A nanobody against a Kitasatospora anti-sigma factor antagonist

The target is an anti-sigma factor antagonist from the bacterium Kitasatospora, or possibly one domain of it. The binder is a nanobody, a single antibody domain with binding loops CDR1, CDR2 and CDR3.

Target sequence: MIDDEAFTVTVYDSDAGPVLACAGDLDLDTAPQLAAALEHALAARPAVLHIDLNDVDFISSSGLNVLLHARMDSEGAGCALWLTRPSQAATHLLEITGAGKVFTVTAELPAVR

Starting nanobody: QVQLVESGGGLVRTGGSLRLSCAASGSGSAILLAKWYRQAPGLQREWIATIYLLDGTEYASSVEGRFTGSRENEETVYLYLNNLEPEDTAVYYCEVLLQGEPESYWGQGTQVTVSS

Co-folded model of the target and the binder:
């Protein structure tokens, strides 16, 4: 428990499936928190899962690795994984790593039920 | 057109070693993430290792300390299998996410057989 920061993952339901709303920096210290939340959410085998990145201003390579791992896991679970509202910095990271095509990205958050 | 080729399986004795290879070809696509699995007859497919583009590996507890994943280059990853036991006998598969491709690719599988 090295990091007591306010990085959070909040799970809620929407009209288009569950949403993992992330806030704070996604880095080496916080990526395991998101990874655990994703593993739990995907175990329920939802048809669609959204990762909301609106309040995430920074994503490191460790954070991207978690997202990539989840992308492969979602395929095995029959789940469509969406990245919602990524910042310009997050979008740029996806571009420079060549990972942009493996994610479905949207600017809109589905309605809370 | 992307082709994913696994190789390196074979017959070895208990305590032996093998190196499995998973290679992608076609237009220079880089492997963003590779996962290794194995499936023994009559059992469910088991995840055993993950190799990340941006550094890092993870292992299932059943193989940690004996198996080592590594990246040869952008298009090839390896899985080194050491101190093999008969319980490691299985078809080994890799699954990869490639740069610029929306879906993952699976290899055909490579057989590893460990004799007593």
């Amino acid at each position: 428990m090295i990091d007591d920061e306010a990085f959070t993952v909040t799970v809620y339901d929407s009209d288009a499936g569950p949403v993992l709303a992330c806030a704070g920096d996604l880095d080496l210290d916080t990526a395991p928190q998101l990874a655990a939340a994703l593993e739990h959410a995907l175990a329920a085998r939802p048809a669609v899962l959204h990762i909301d990145l609106n309040d995430v201003d920074f994503i490191s390579s460790s954070g991207l690795n978690v997202l990539l791992h989840a992308r492969m896991d979602s395929e095995g679970a029959g789940c469509a994984l969406w990245l919602t509202r990524p910042s310009q910095a997050a979008t740029h990271l996806l571009e420079i790593t060549g990972a942009g095509k493996v994610f479905t990205v949207t600017a809109e958050l589905p309605a809370v039920r | 057109q992307v082709q994913l080729v696994e190789s390196g399986g074979g017959l070895v004795r208990t305590g032996g070693s093998l190196r499995l290879s998973c290679a992608a070809s076609g237009s220079g696509s880089a492997i963003l993430l590779a996962k290794w699995y194995r499936q023994a007859p009559g059992l469910q497919r088991e995840w055993i290792a993950t190799i990340y583009l941006l550094d890092g590996t993870e292992y299932a507890s059943s193989v940690e300390g004996r198996f080592t994943g590594s990246r040869e280059n952008e298009e090839t990853v390896y899985l080194y299998l050491n101190n093999l036991e008969p319980e490691d006998t299985a078809v080994y598969y890799c699954e990869v996410l490639l740069q610029g491709e929306p879906e993952s690719y699976w290899g055909q599988g490579t057989q590893v057989t460990v004799s007593s």

The site on the target is mostly helical. One stretch presents Ser61, Leu64, Asn65, Leu68, His69, Arg71, Met72, Asp73 and Glu75; another supplies Leu93, Thr97, Ala99, Lys101 and Val102, with Gly98 in a loop. Numbering runs sequentially along each chain and follows no antibody scheme. All structures and outcomes here are computed, not measured, and real binding may differ.

Each variant is built on and compared with the running best, initially the starting nanobody. Substitutions are always in the binder.

We begin with Leu33Asn/Tyr52Asn/Leu54Phe. Leu33 in CDR1 lies against the target's His69 and Met72, while in CDR2 Tyr52 covers Asn65 and His69, and Leu54 meets Ser61 and Leu64. Introducing these substitutions is predicted to lower binding sharply. No reliable bound arrangement emerges. The small, polar asparagines may leave the helix poorly covered, though any of the changes could be responsible.

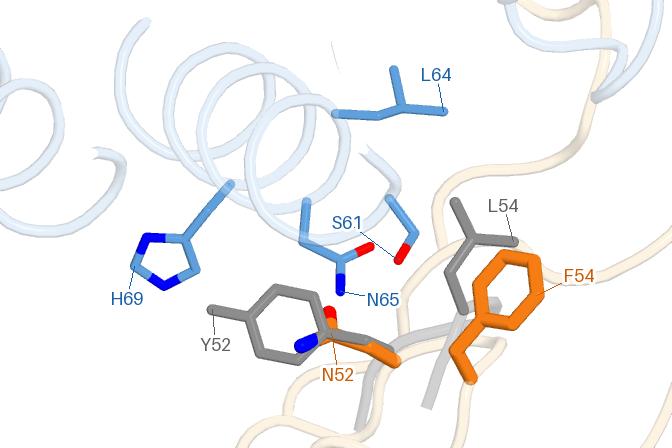
Leu54Phe and Tyr52Asn laid onto the earlier pose near target Ser61, Leu64, Asn65 and His69, with old side chains gray, new ones orange and target residues blue. Dashes in these pictures mark polar contacts in a single prediction; the text follows the consensus of the predictions, so the two can differ.

Tyr52Gly/Leu97Trp changes the same tyrosine and a CDR3 leucine that rests on the target's Leu68, Arg71 and Met72. Predicted affinity is much worse, and the nanobody cannot be placed with confidence. Losing a ring at one position and crowding the other are both plausible causes.

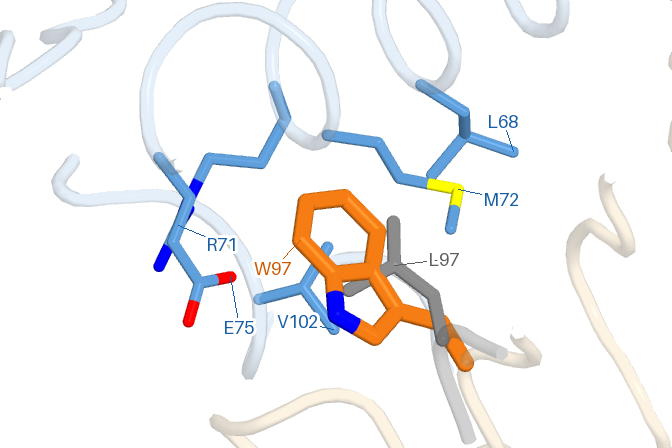
Leu97Trp with target Leu68, Arg71, Met72, Glu75 and Val102.

Leu32Arg replaces a CDR1 side chain nestled against the target's Leu68, Ala99 and Val102. The computed verdict is strongly unfavorable, with no dependable pose. This nonpolar patch probably cannot accommodate a long, charged side chain.

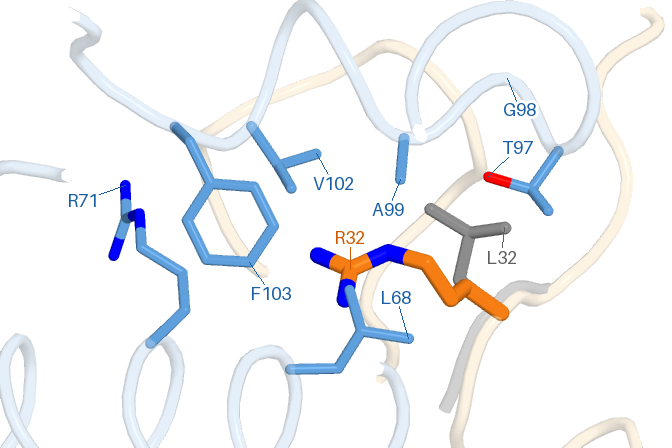
Leu32Arg laid onto the earlier pose near target Leu68, Ala99 and Val102.

Leu32Ile puts an isomer of leucine on that same patch. It weakens predicted affinity, and the pose is again uncertain. Isoleucine is similarly hydrophobic but branches nearer the backbone, so shape seems to matter here too.

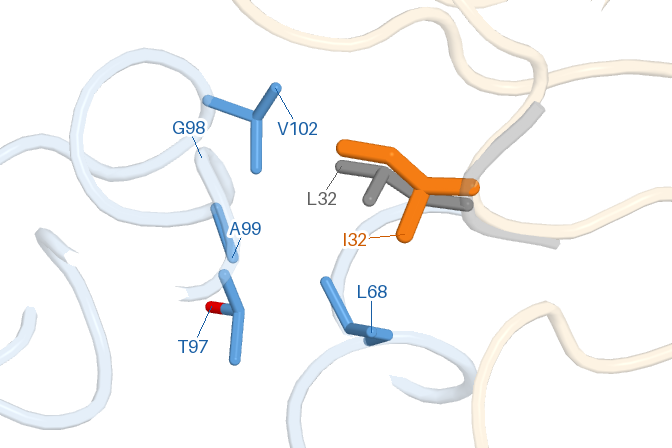
Leu32Ile with target Leu68, Ala99 and Val102.

In Leu54Thr/Asp55His, the outgoing leucine touches the target's Ser61 and Leu64, and the aspartate makes a backbone hydrogen bond to Asn65. The pair is expected to leave binding about intact. Thr54 stays against Ser61 and hydrogen-bonds to Asn65, while His55 only grazes the target. The new bond may offset what is lost.

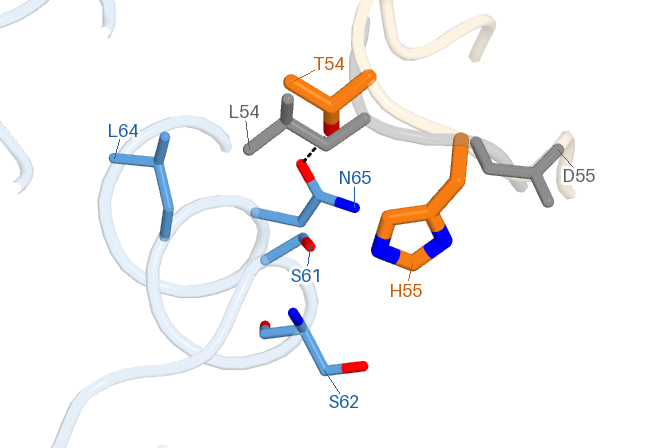
Leu54Thr and Asp55His with target Ser61, Leu64 and Asn65.

Asp55Glu lengthens the residue that bonds to the target's Asn65. Modelled affinity is maintained. Glu55 keeps the bond, as one might expect of a contact made through backbone.

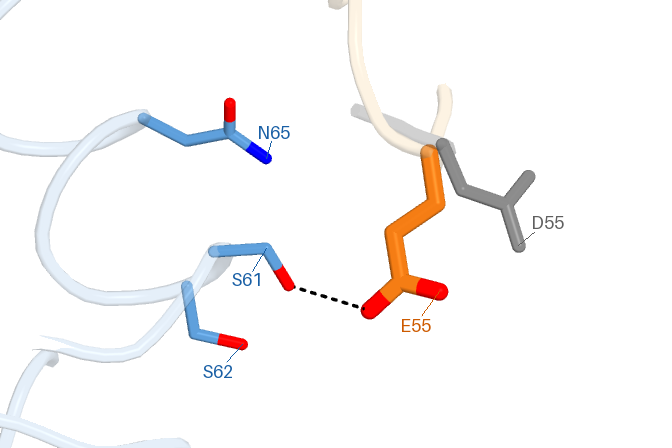
Asp55Glu with target Ser61, Ser62 and Asn65.

Tyr52Phe removes the hydroxyl from the ring over the target's Asn65 and His69. The predicted verdict is neutral. Phe52 covers the same residues, suggesting that the hydroxyl adds little. The starting nanobody remains the running best.

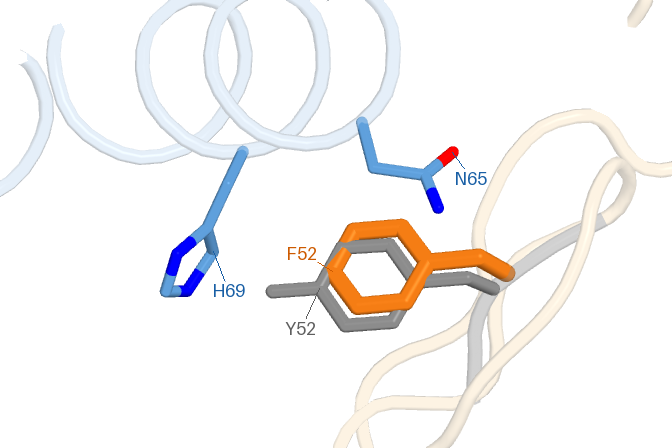
Tyr52Phe with target Asn65 and His69.

Leu33Met/Tyr52Phe/Glu103Pro repeats that change, alters the leucine on the target's His69 and Met72, and replaces a CDR3 glutamate near the like-charged Glu75. The combination improves predicted affinity and becomes the running best. Met33 also reaches the target's Leu68, Phe52 keeps its contacts, and Pro103 brushes Arg71 and Glu75. The binder's Thr50 now touches His69 and its Glu58 hydrogen-bonds there, while Ser104 gains contact with Met72 and Leu97 loses it. Broader packing and relief of charge repulsion could both contribute.

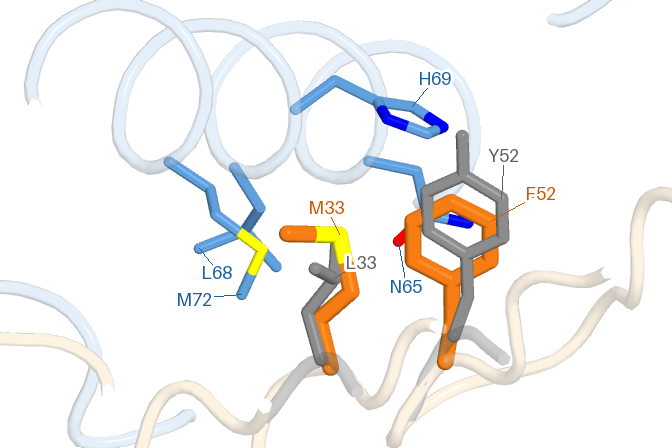
Leu33Met and Tyr52Phe with target Asn65, Leu68, His69 and Met72.

Leu54Glu/Leu97Tyr/Leu98Tyr replaces leucines that now contact the target's Ser61 and Thr97, its Arg71 and Val102, and the edge of Val102, respectively. Introducing it is predicted to lower binding greatly, and no convincing complex forms. The added charge or either bulky ring might disrupt the fit.

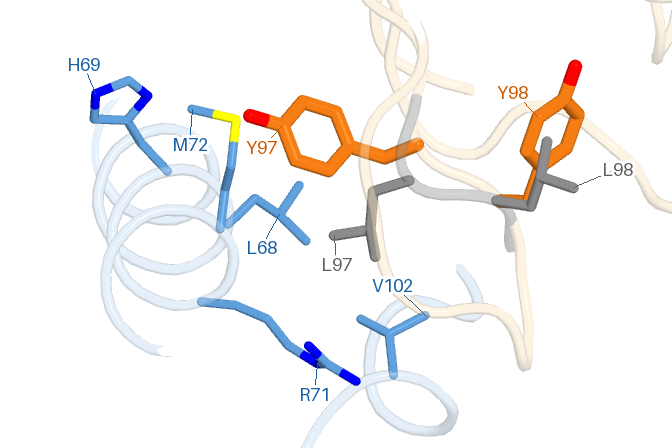
Leu97Tyr and Leu98Tyr with target Leu68, Arg71, Met72 and Val102.

Leu53Ile alters a CDR2 residue that only skims the target's Thr97. Predicted affinity is greatly improved, making this the running best. Ile53 lightly touches Leu64, Leu68 and Thr97, and the binder's Leu54 regains its packing on Leu64. These modest contacts hardly explain so large a gain; the branched side chain may help position the loop.

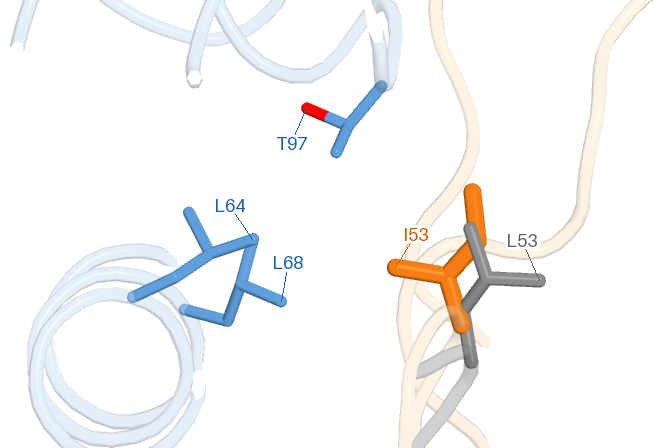
Leu53Ile with target Leu64, Leu68 and Thr97.

Met33Phe/Glu58Asp/Pro103Asp changes the methionine spanning the target's Leu68, His69 and Met72, the glutamate bonded to His69, and the proline near Arg71, Glu75 and Val102. The modelled verdict is strongly unfavorable, with no trustworthy pose. A rigid ring, a shorter reach and a negative charge restored near Glu75 are all suspects.

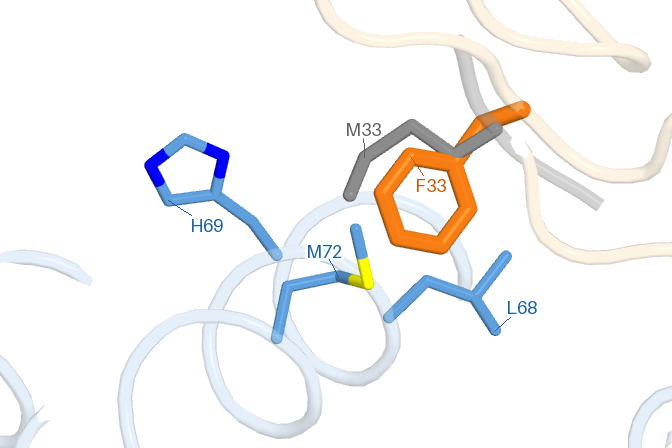
Met33Phe with target Leu68, His69 and Met72.

In Gly56Ser/Glu58Leu/Leu97Phe, the glycine sits just by the target's Asn65, the glutamate bonds to His69, and the leucine lies on Leu68 and Arg71. The set greatly weakens predicted affinity, leaving the placement unresolved. Leu58 cannot make the side-chain hydrogen bond, and Phe97 may be too bulky.

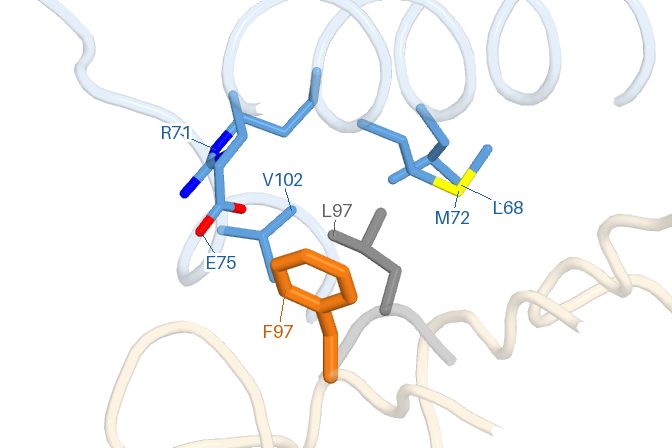
Leu97Phe with target Leu68, Arg71 and Met72.

Asp55Lys/Leu97Glu replaces that leucine along with the aspartate, which now bonds to the target's Ser61 as well as Asn65. Introducing the pair is expected to lower binding steeply. No firm pose is found. Glu97 might seem a partner for Arg71, but it would also put a charge against Leu68; the charge reversal at 55 may contribute too.

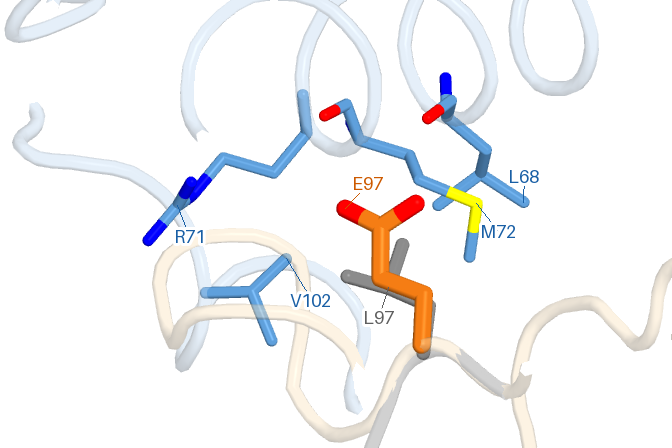
Leu97Glu laid onto the earlier pose near target Leu68, Arg71, Met72 and Val102.

Met33Leu restores the original residue over the target's Leu68, His69 and Met72. Computed affinity is much worse. Leu33 touches the same residues, so the contacts do not explain the drop, but this lone substitution shows that methionine matters in this design. Its flexible, unbranched chain may fit more closely.

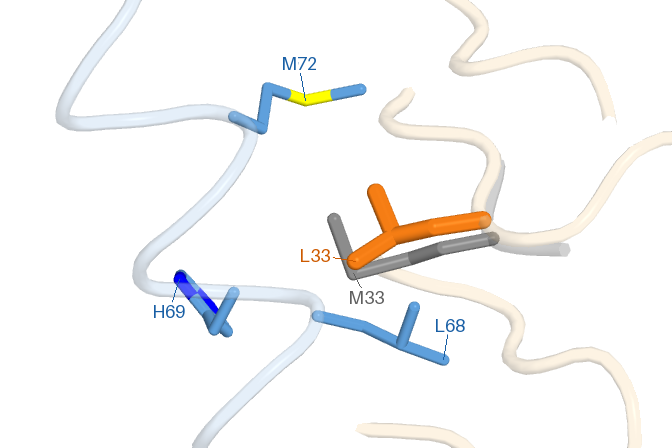
Met33Leu with target Leu68, His69 and Met72.

Glu95Leu/Gly100Gln changes a CDR3 glutamate lying on the target's Met72 and a glycine with no consistent contact. The predicted verdict is favorable, and this becomes the running best. Leu95 stays on Met72, Gln100 grazes Val102, and the binder's Ser104 gains a hydrogen bond to Glu75. Leucine is a more natural neighbor for methionine than a charged group is, though neither substitution is tested alone.

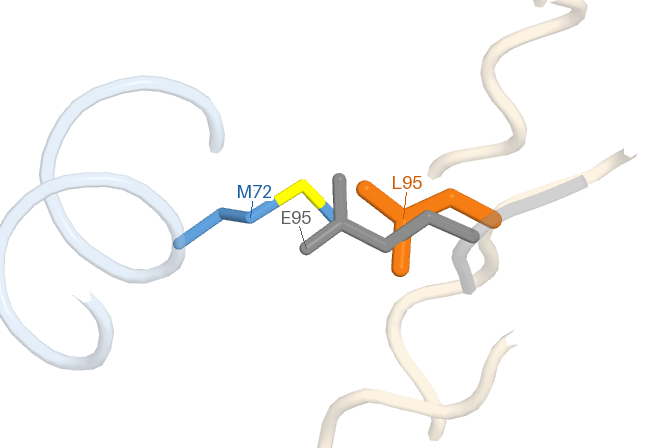
Glu95Leu with target Met72.

Phe52Leu/Glu58Asp shrinks both the side chain over the target's Asn65 and His69 and the one bonded to His69. It strongly weakens predicted affinity. Leu52 keeps its neighbors, but Asp58 loses the bond. The binder's Ile53 and Leu54 leave Thr97, and Asp55 releases Ser61. Gains elsewhere, including a salt bridge from binder Lys35 to target Asp73, apparently cannot make up for a loosened CDR2.

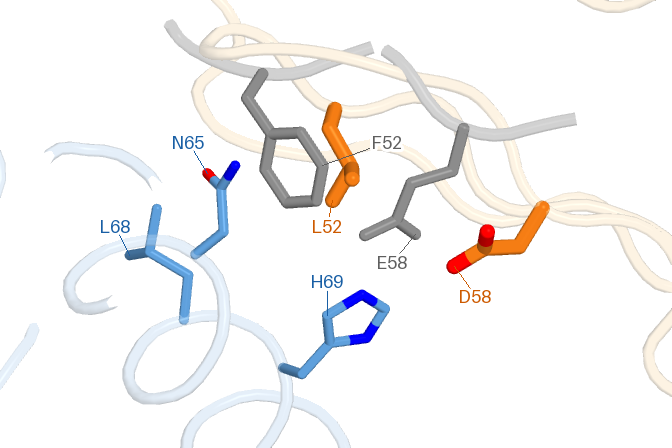
Phe52Leu and Glu58Asp with target Asn65, Leu68 and His69.

Phe52Gln changes only the ring on the target's Asn65 and His69. Introducing it is predicted to lower binding substantially. Gln52 hydrogen-bonds to Asn65 but no longer packs against His69. Although the Lys35 salt bridge appears again, the binder's Ile53 leaves Thr97 and Asp55 loses its bond to Asn65. A flat aromatic face seems worth more here than a hydrogen bond.

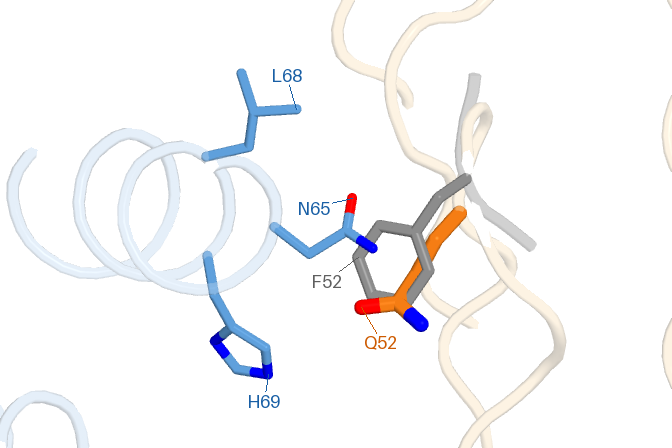
Phe52Gln with target Asn65, Leu68 and His69.

Asp55Thr/Leu95Thr/Pro103Ser replaces the aspartate bonded to the target's Ser61 and Asn65, the leucine on Met72, and the proline now resting on Arg71 and Glu75. Modelled affinity is far worse. Thr55 touches Ser61 and bonds to Asn65, but Thr95 and Ser103 scarcely reach their partners, and binder Ile53 slips off Thr97. Reduced packing is a likely cause.

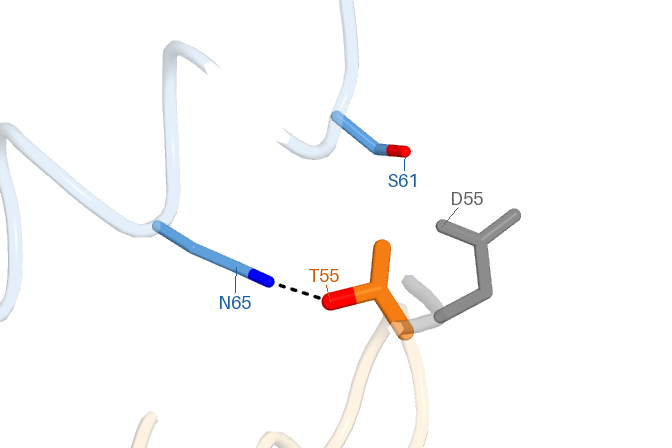
Asp55Thr with target Ser61 and Asn65.

Leu54Asn/Gln100Trp/Glu101Trp changes the leucine on the target's Ser61, Leu64 and Thr97, the glutamine beside Val102, and a glutamate salt-bridged to Arg71. The computed verdict is strongly unfavorable. Asn54 bonds to Asn65, Trp100 meets the target's Lys101, and Trp101 finds no lasting partner. The binder's Lys35 pairs with Asp73, but Ile53 and Asp55 lose their contacts. Weaker CDR2 packing and the missing bridge to Arg71 may both matter.

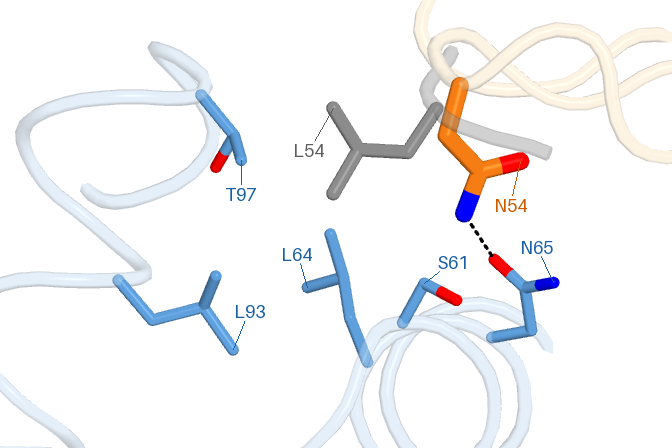
Leu54Asn with target Ser61, Leu64, Asn65 and Thr97.

The overall best carries Leu33Met/Tyr52Phe/Leu53Ile/Glu95Leu/Gly100Gln/Glu103Pro. It is predicted to bind far better than the starting nanobody, with a confidently modelled interface.

Final nanobody: QVQLVESGGGLVRTGGSLRLSCAASGSGSAILMAKWYRQAPGLQREWIATIFILDGTEYASSVEGRFTGSRENEETVYLYLNNLEPEDTAVYYCLVLLQQEPPSYWGQGTQVTVSS

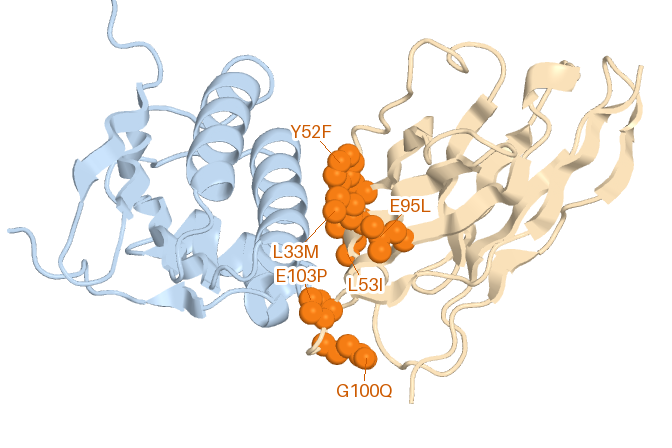
The final complex, with the target pale blue, the binder pale orange and side chains that differ from the start as orange spheres.

Against this target, the predictions favor well-fitted hydrophobic side chains around its Leu68, His69 and Met72. In the binder, that means leucine at 32, methionine at 33, an aromatic ring at 52 and isoleucine at 53. The best design also has leucines at 54, 95 and 97 and proline at 103, though the evidence for these comes only from combined substitutions. Polar contacts surround this core: binder Asp55 with target Ser61 and Asn65, Lys35 and Glu58 with His69, Gln99 with the backbone of Thr97, Glu101 with Arg71, and Ser104 with Glu75. Positions 54 and 55 tolerate some change, at least in the starting design.

The predictions disfavor arginine or isoleucine at 32, a return to leucine at 33, and loss of the ring at 52. Less directly, they argue against rings or charge at 97, replacing Glu58, and an acidic residue at 103 beside the target's Glu75. They give little reason to trade snug packing for an extra hydrogen bond or salt bridge.